# Nanobody variants against Moorella thermoacetica endoribonuclease YbeY

Target sequence: MECSINNQQADYPVGEELLSTLNRVLQAAAAAEGVAGEAEVSLTLVDDAAIKELNRTYRGVDAPTDVLSFALEEKGPDEPAYADPGGDKLLGDIIISVPTAVRQAGEYGHSLARELAFLAVHGFLHLLGYDHDTAAGAADMEARQEAILAGVGLRR

Starting nanobody, numbered sequentially along the chain: EVQLVESGGGLVQPGGSLRLSCAASGFAFSRALLAWYRQAPGKGRELVAGINVLDIPTYADSVKGRFTISRDNAKNTLYLQMNSLRPEDTAVYYCAAYEFLRGYVLRARTYWGQGTLVTVSS

This is the structural model for those sequences.
């Protein structure tokens, strides 16, 4: 899977080691979910103002949030089963507020790297169609997220 | 009715340039993720370039530095500037739009154009 990671905020430093960790985490998530090697995903790190504007525009909520996922895969009862067509598949965009992640990491008592990795995995599972609107769906997503993070050595 | 209409394809010599256009209607163009795909004879469809909801472009490695994606929201038009064209760029080029409807789930509805043929040949 190809990952494009873009830092569009300057409120908090994001160095090469952190970007490499986020890439490893997304690759591990793709492997765990059986995502084709030619799929592509984008991760963009933004500030609270940028994500608040997106949240207002696309969800009608005039407030910051930690992560938004823009999924390109269309869900329907007729979703085609594929043999691999040999082309790239763009899964979508994961947008994370770094300032929100910093506050959440402090609240939860773990590193910024762990929090960003969690939000990246969470956003990635949403691109694949997972949902946490039900208790069963939330438990399933949480179990998948923790298994992926444990597999790359990031613990609570 | 949603429409995506590509234009600007044609025959061009290696090293030449073309500009593709995709005229869009029937959806919220300015809030869409937009992309160009191409399909060469006997090959699968591949992503060429995308431009996301933050106007951040992405490019396939094979076209980086030669192709530029852009959007004009006032004209509801997506562009692909193709420079330094090579024979391996020969394909049908497709415009794609991913419309995110307002709601709790940010999942796209996908629209495709009919394609425009680009032939790069001596």
């Amino acid at each position: 899977m190809e990952c494009s990671i873009n830092n569009q905020q300057a409120d908090y430093p994001v160095g090469e080691e952190l970007l490499s960790t986020l890439n490893r985490v997304l690759q591990a998530a793709a492997a765990a979910e059986g995502v084709a090697g030619e799929a592509e995903v984008s991760l963009t790190l933004v500030d609270d103002a940028a994500i608040k504007e997106l949240n207002r525009t696309y969800r009608g909520v005039d407030a910051p949030t930690d992560v938004l996922s823009f999924a390109l895969e269309e869900k329907g009862p007729d979703e085609p089963a594929y043999a691999d067509p040999g082309g790239d598949k763009l899964l979508g965009d994961i947008i994370i507020s770094v300032p929100t992640a910093v506050r959440q990491a402090g609240e939860y008592g773990h590193s910024l790297a762990r929090e960003l990795a969690f939000l990246a995995v969470h956003g990635f599972l949403h691109l694949l169609g997972y949902d946490h609107d039900t208790a069963a769906g939330a438990a399933d997503m949480e179990a998948r997220q923790e298994a992926i993070l444990a597999g790359v050595g990031l613990r609570r | 009715e949603v429409q995506l209409v590509e234009s600007g394809g044609g025959l061009v010599q290696p090293g030449g340039s073309l500009r593709l256009s995709c005229a869009a209607s029937g959806f919220a163009f300015s809030r869409a993720l937009l992309a160009w795909y191409r399909q060469a004879p006997g090959k699968g469809r591949e992503l060429v370039a995308g431009i996301n909801v933050l106007d951040i472009p992405t490019y396939a490695d094979s076209v980086k530095g030669r192709f530029t994606i852009s959007r004009d929201n006032a004209k509801n038009t997506l562009y692909l500037q193709m420079n330094s064209l090579r024979p391996e760029d020969t394909a049908v080029y497709y415009c794609a739009a991913y419309e995110f409807l307002r709601g709790y789930v940010l999942r796209a509805r996908t629209y495709w154009g009919q394609g425009t043929l680009v032939t790069v040949s001596s």

All structures and binding outcomes here were predicted by a model, and experiments might show something different.

## The CDRs around target Tyr58 and Arg59

With Arg31Leu + Tyr104Glu, computed binding went up. In CDR1, Leu31 lay against target Thr57 and Tyr58 as the arginine had, and kept its backbone hydrogen bond to Tyr58, so neither contact needed a positive charge. In CDR3, residue 104 only grazed target Arg59 before and after. Both mutations made the binder less positive near that arginine, which may have helped, but the contacts gave no clear explanation. This variant became the parent.

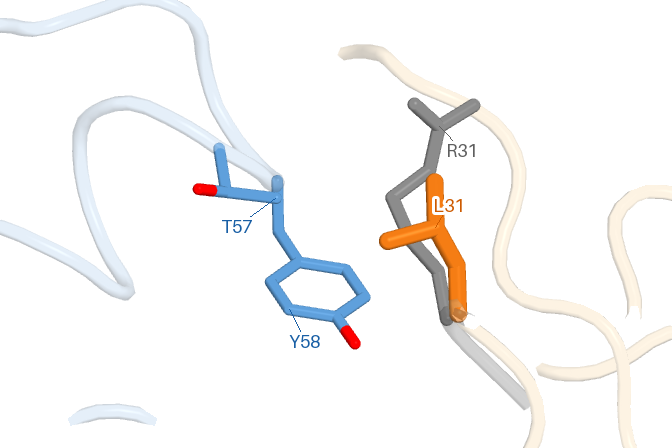
Arg31Leu beside target Thr57 and Tyr58, with the old side chain gray, the new one orange and the target residues blue. Here and below, any dashes link polar atoms that lie close in one sampled model; the text counts only contacts that most of the models share.

Val53Asn + Tyr111Arg was a much poorer predicted binder and was dropped. Val53 in CDR2 had rested against the rings of target Tyr58 and Phe70. Asparagine hydrogen-bonded to Tyr58 but lost Phe70, and the neighbouring binder Leu54 came away from target Thr44. Since residue 111 in CDR3 had no stable contact in either form, the likelier cause was a polar amide placed in a hydrophobic patch.

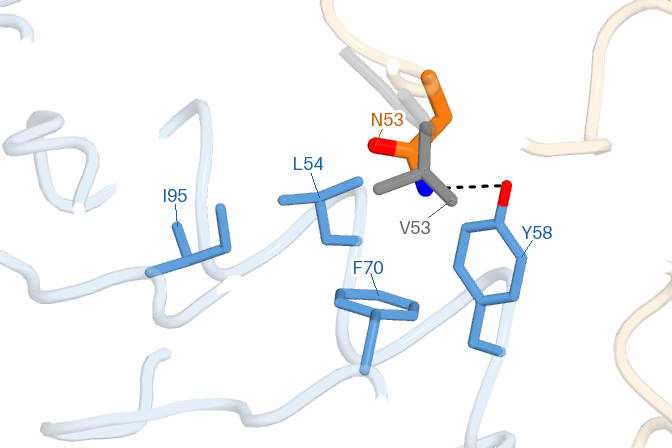
Val53Asn among target Leu54, Tyr58, Phe70 and Ile95.

Pro57Thr + Arg102Ile raised computed binding, and both mutations were carried forward. Binder residue 57 in CDR2 made no lasting contact as proline or threonine. In CDR3, Arg102 had only brushed target Thr57 and Tyr58, whereas isoleucine settled against target Arg59. Removing a positive charge and offering that arginine a nonpolar surface plausibly helped, although the loss of the proline could also have mattered.

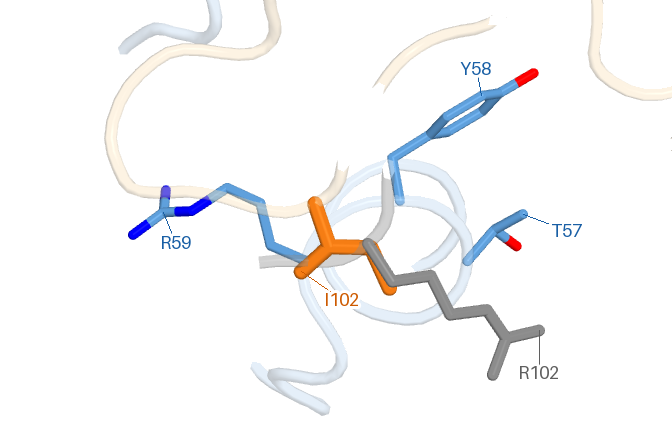
Arg102Ile near target Thr57, Tyr58 and Arg59.

## The target strands carrying Phe70 and Asp93

Computed binding went down with Leu106Ile + Arg109Tyr, both in CDR3, and the parent was kept. Leu106 had done two jobs: its side chain nestled among target Tyr58, Arg59 and Phe70, while its backbone paired with those of target Ser69 and Ala71. Isoleucine kept the packing but lost the Ser69 hydrogen bond, perhaps because branching close to the main chain shifted the fit. Tyr109 also gave up the arginine's faint contact with target Glu74.

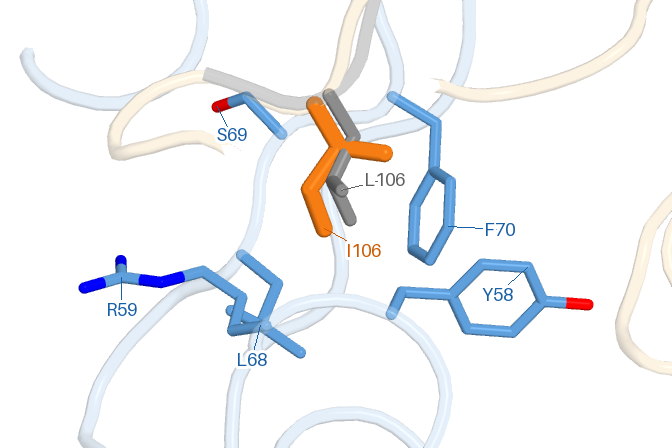
Leu106Ile with target Tyr58, Arg59, Leu68, Ser69 and Phe70.

Asn52Met + Val105Tyr gave a poorer predicted binder and was set aside. In CDR2, methionine reached target Leu90 but could not replace the hydrogen bond from Asn52 to target Asp93. In CDR3, Tyr105 kept the valine's contact with target His126 and extended along Asp131, His132 and Asp133, hydrogen-bonding to the last two.

Elsewhere, binder Val53 traded target Tyr58 for target Leu54 and Asp93, while binder Leu33 and Leu54 lost target Leu72 and Thr44, respectively. The added contacts apparently did not make up for the missing hydrogen bond and the rearranged packing.

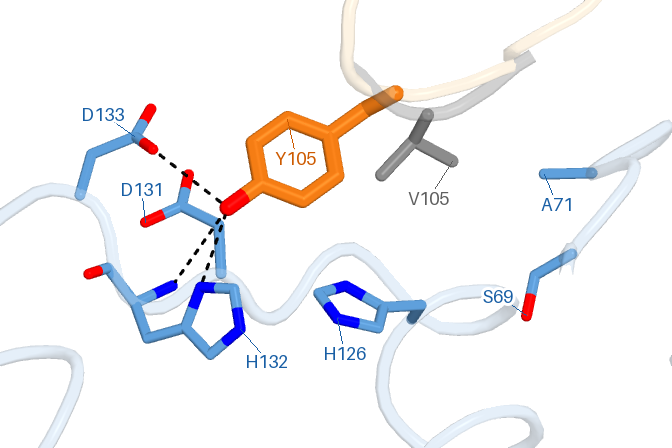
Val105Tyr with target Ser69, Ala71, His126, Asp131, His132 and Asp133.

Leu33Asp + Gly103Thr sent computed binding sharply down, so the parent stayed. Asp33 in CDR1 still touched target Leu72, as the leucine had, but brought a negative charge close to target Asp93. Thr103 in CDR3 skimmed target Tyr58 and Arg59, where glycine had skimmed only Arg59. Binder Thr58 gained a hydrogen bond to target Glu40, and binder Leu54 lost target Ile95. Charge repulsion was a reasonable suspect, as was losing glycine's backbone freedom.

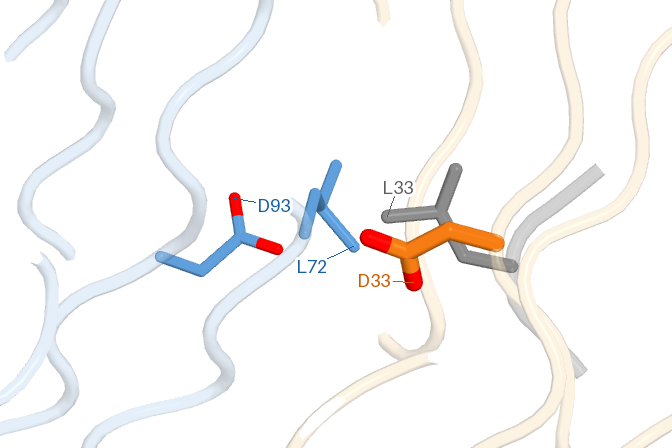
Leu33Asp beside target Leu72 and Asp93.

The Ile56Thr + Phe100Tyr variant was a far poorer predicted binder and was discarded. Phe100 in CDR3 had sat among target Tyr58, Phe70 and Leu72. Tyrosine made a hydrogen bond to the Phe70 backbone but lost Leu72. In CDR2, residue 56 exchanged packing against target Gln8 for a hydrogen bond to it. Each mutation added a hydroxyl that is costly to strip of water, and either could have outweighed the benefit of its new bond.

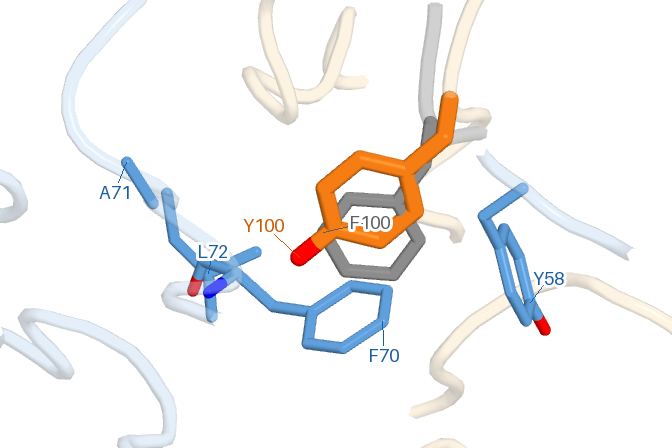
Phe100Tyr among target Tyr58, Phe70, Ala71 and Leu72.

## CDR3 and CDR1 between the target helix and strand edge

Ile102Pro + Leu106Pro left computed binding about level, and the parent was retained. Pro102 lost the packing against target Arg59 and only brushed Tyr58. Pro106 held on to target Arg59, Phe70 and the backbone bond to Ala71, but lost Tyr58 and the bond to Ser69, consistent with proline having no backbone NH. Binder Val105 picked up target Ser69. A stiffer CDR3 may have offset the losses, or one mutation may have masked the other.

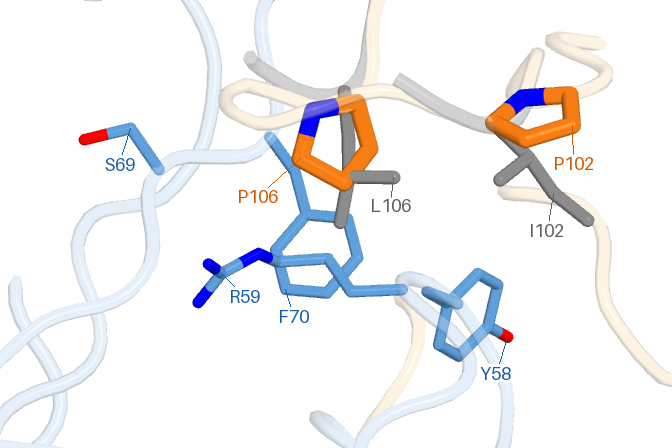
Leu106Pro and Ile102Pro with target Tyr58, Arg59, Ser69 and Phe70.

For Gly103Ala + Leu106Tyr, computed binding fell steeply, and neither mutation was kept. Tyr106 hydrogen-bonded to target Arg59 and lay along Leu68 and Ser69. It kept the backbone bond to target Ala71 but lost the one to Ser69, along with the leucine's contacts with Tyr58 and Phe70, suggesting that the ring was too large for that spot. Ala103 had no stable contact, though replacing the glycine could have strained the loop.

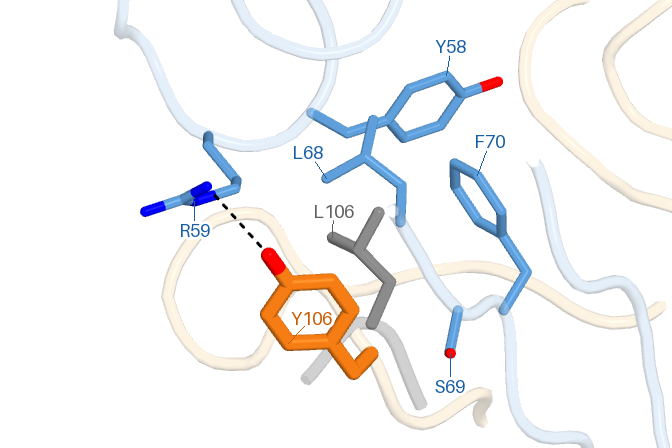
Leu106Tyr with target Tyr58, Arg59, Leu68, Ser69 and Phe70.

Leu31Tyr + Glu104Met made a poorer predicted binder than the parent, which stayed in place. Tyr31 reproduced the leucine's contacts with target Thr57 and Tyr58. Met104 removed a negative charge that had been close to target Asp133 and found no partner of its own. Relieving that repulsion would ordinarily help, so the contacts did not explain the decline.

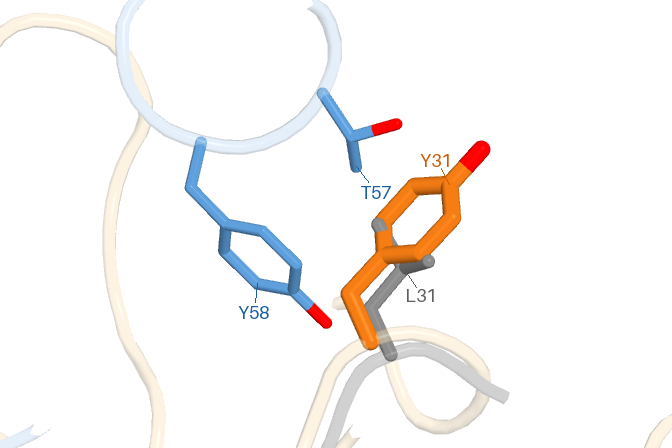
Leu31Tyr beside target Thr57 and Tyr58.

With Gly103Asn + Ala108Gly, computed binding went far down, and the variant was dropped. In the parent, Ala108 in CDR3 had paired its backbone with target Ala71 and rested against Leu72, while Gly103 just reached target Arg59. The variant could not be placed reliably on the target, so its contacts were unknown. Glycine at 108 would have removed a methyl group and might have loosened the strand pairing, but the change at 103 was also a candidate.

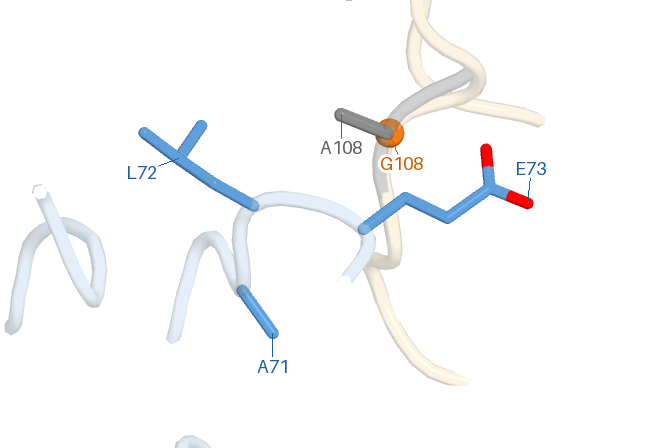
Ala108Gly near target Ala71, Leu72 and Glu73.

Gly103Gln + Ala108Leu was a much poorer predicted binder and was not carried forward. Again there was no trustworthy bound arrangement to inspect. Leucine may have crowded the space beside target Ala71 and Leu72. However, every variant that replaced binder Gly103 had fallen heavily, whatever accompanied it. That pointed to a role for glycine in shaping the loop, although it was never changed alone.

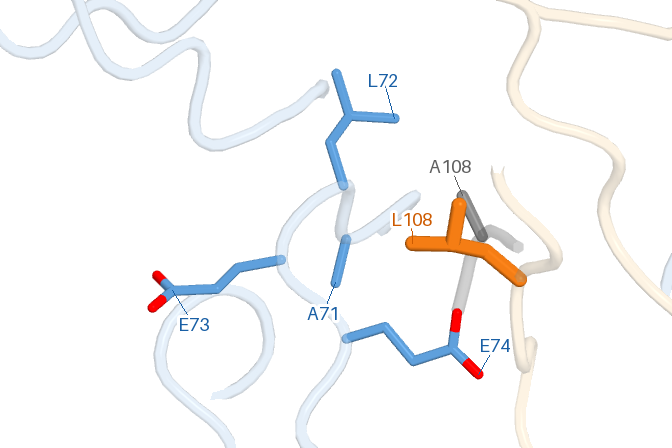
Ala108Leu near target Ala71, Leu72, Glu73 and Glu74.

## CDR1 beside target Leu72 and Asp93

Leu33Ser + Ile102Pro was a better predicted binder and became the parent. Ser33 gave up the leucine's contact with target Leu72, and Pro102 exchanged packing against target Arg59 for a light touch on Tyr58. Framework Glu46 also came near the like-charged target Asp88, so the contacts did not account for the gain.

Proline may have helped hold CDR3 in shape, and a small neutral side chain at 33 may have suited the neighbourhood of target Asp93 better than leucine or aspartate. Pro102 had earlier appeared with Pro106 without a net gain, but neither pairing isolated its effect.

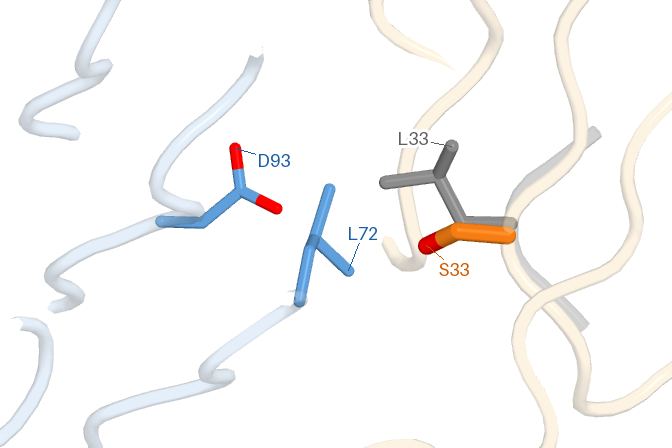
Leu33Ser beside target Leu72 and Asp93.

## The rim of the interface

Computed binding hardly moved with Thr58Arg + Glu104Ile, and the parent stood. In CDR2, Arg58 turned a glancing contact with target Glu40 into a salt bridge and leaned on target Leu90. In this parent, Glu104 had hydrogen-bonded to target His132 while lying near Asp133, and isoleucine removed both the bond and the repulsion. These changes may have cancelled, or each may have been small, as is common for salt bridges exposed to water.

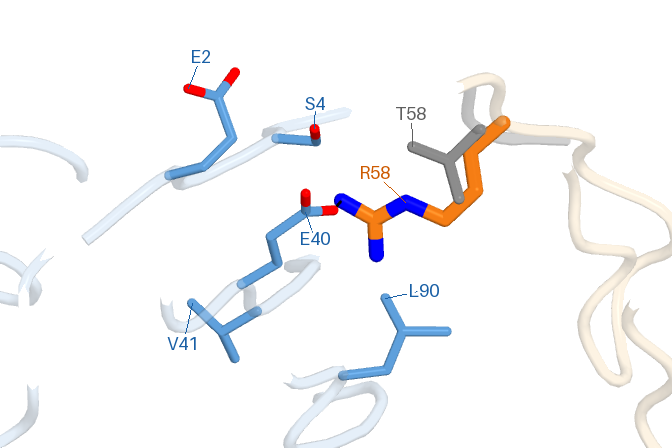
Thr58Arg with target Glu2, Ser4, Glu40, Val41 and Leu90.

Leu31Asn + Leu54Met was about as good a predicted binder as the parent and did not replace it. Asn31 lost target Thr57 but kept the packing and backbone hydrogen bond with Tyr58. In CDR2, binder Met54 still touched target Leu54 but no longer Thr44 or Ile95. Binder Thr110 also lost its backbone hydrogen bond to target Glu74, while the unfavourable approach of binder Glu46 to target Asp88 disappeared. Both mutated positions seemed to allow some latitude.

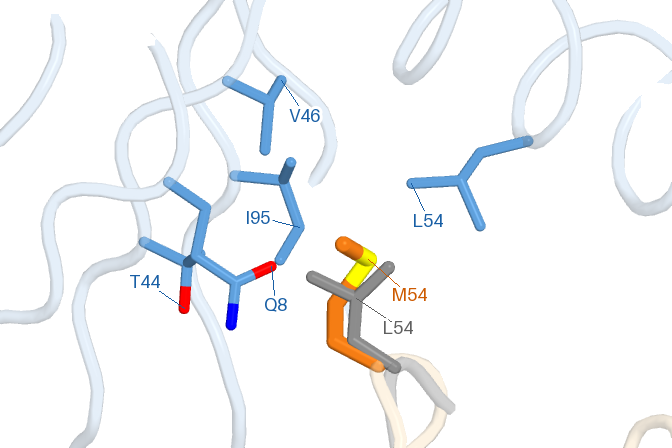
Binder Leu54Met among target Gln8, Thr44, Val46, Leu54 and Ile95.

After Glu104Thr + Arg107Gln, computed binding was essentially unchanged, and the parent was kept. Thr104 shed both the bond to target His132 and the charge near Asp133. Further along CDR3, Arg107 had hydrogen-bonded to the backbone of target His126. Glutamine bonded instead to the backbones of target Ala71 and Glu73 and lay against Glu74, which lost its bond to binder Thr110. One set of polar contacts appeared to substitute for another.

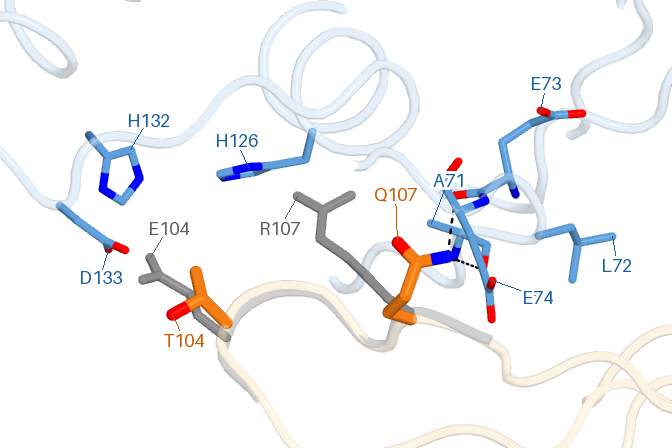
Arg107Gln and Glu104Thr with target Ala71, Leu72, Glu73, Glu74, His126, His132 and Asp133.

Leu31Asp + Glu104Ser held computed binding steady and was not adopted. Like asparagine, Asp31 lost target Thr57 but kept the packing and backbone hydrogen bond with Tyr58, contacts shared by every residue tried at 31. Ser104 lost the bond to target His132 and only skirted Arg59 and Asp133, again suggesting that the glutamate's interactions added little on balance.

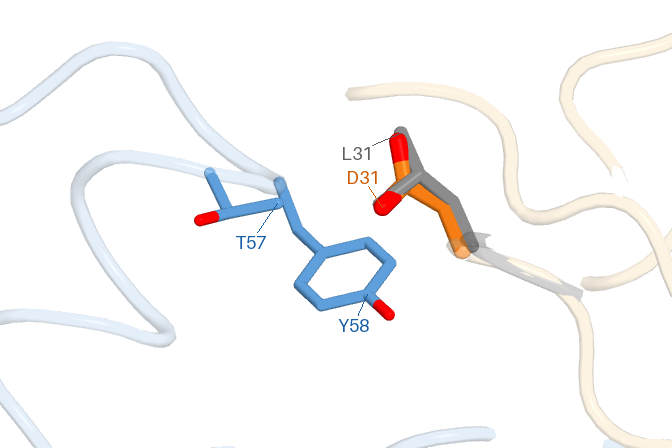
Leu31Asp beside target Thr57 and Tyr58.

## The interface as a whole

The best design was the parent that emerged from Leu33Ser + Ile102Pro. It differed from the start by Arg31Leu + Leu33Ser + Pro57Thr + Arg102Pro + Tyr104Glu and was a far better predicted binder, with a confidently modelled interface.

Final sequence: EVQLVESGGGLVQPGGSLRLSCAASGFAFSLASLAWYRQAPGKGRELVAGINVLDITTYADSVKGRFTISRDNAKNTLYLQMNSLRPEDTAVYYCAAYEFLPGEVLRARTYWGQGTLVTVSS

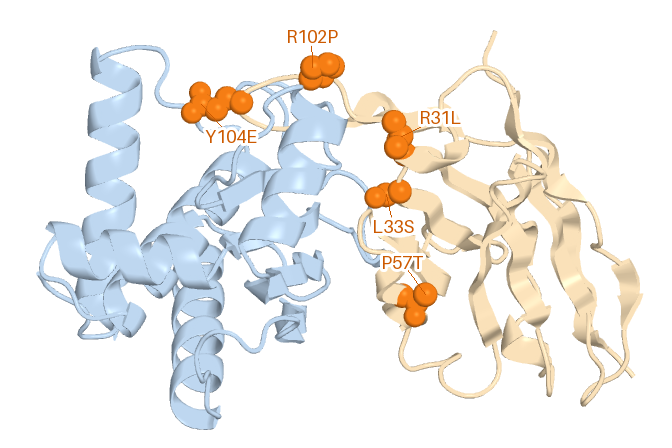
The whole final complex, with the target pale blue, the binder pale orange and the side chains that differ from the start as orange spheres.

The predictions favoured a binder that covered target Tyr58, Phe70 and Leu72 with well-fitted hydrophobic side chains: valine at 53, phenylalanine at 100 and leucine at 106, supported by Tyr98. They also favoured backbone pairing from binder Leu106 and a small Ala108 to the target strand at Ser69 and Ala71, with glycine retained at 103. In CDR2, the preferred arrangement had Asn52 donating a hydrogen bond to target Asp93, with leucine or methionine at 54 and isoleucine at 56.

Around that core, the best predicted combination had a small neutral serine at 33 and proline at 102, while binder positions 31, 58, 104 and 107 accepted some quite different side chains. Because the mutations came in pairs, these preferences remained inferences. On that basis, the predictions argued against added polar groups at 53, 56 or 100, a negative charge at 33, methionine at 52, tyrosine at 31, 105 or 106, isoleucine at 106, and replacing Gly103 or Ala108, even when a change offered a new hydrogen bond.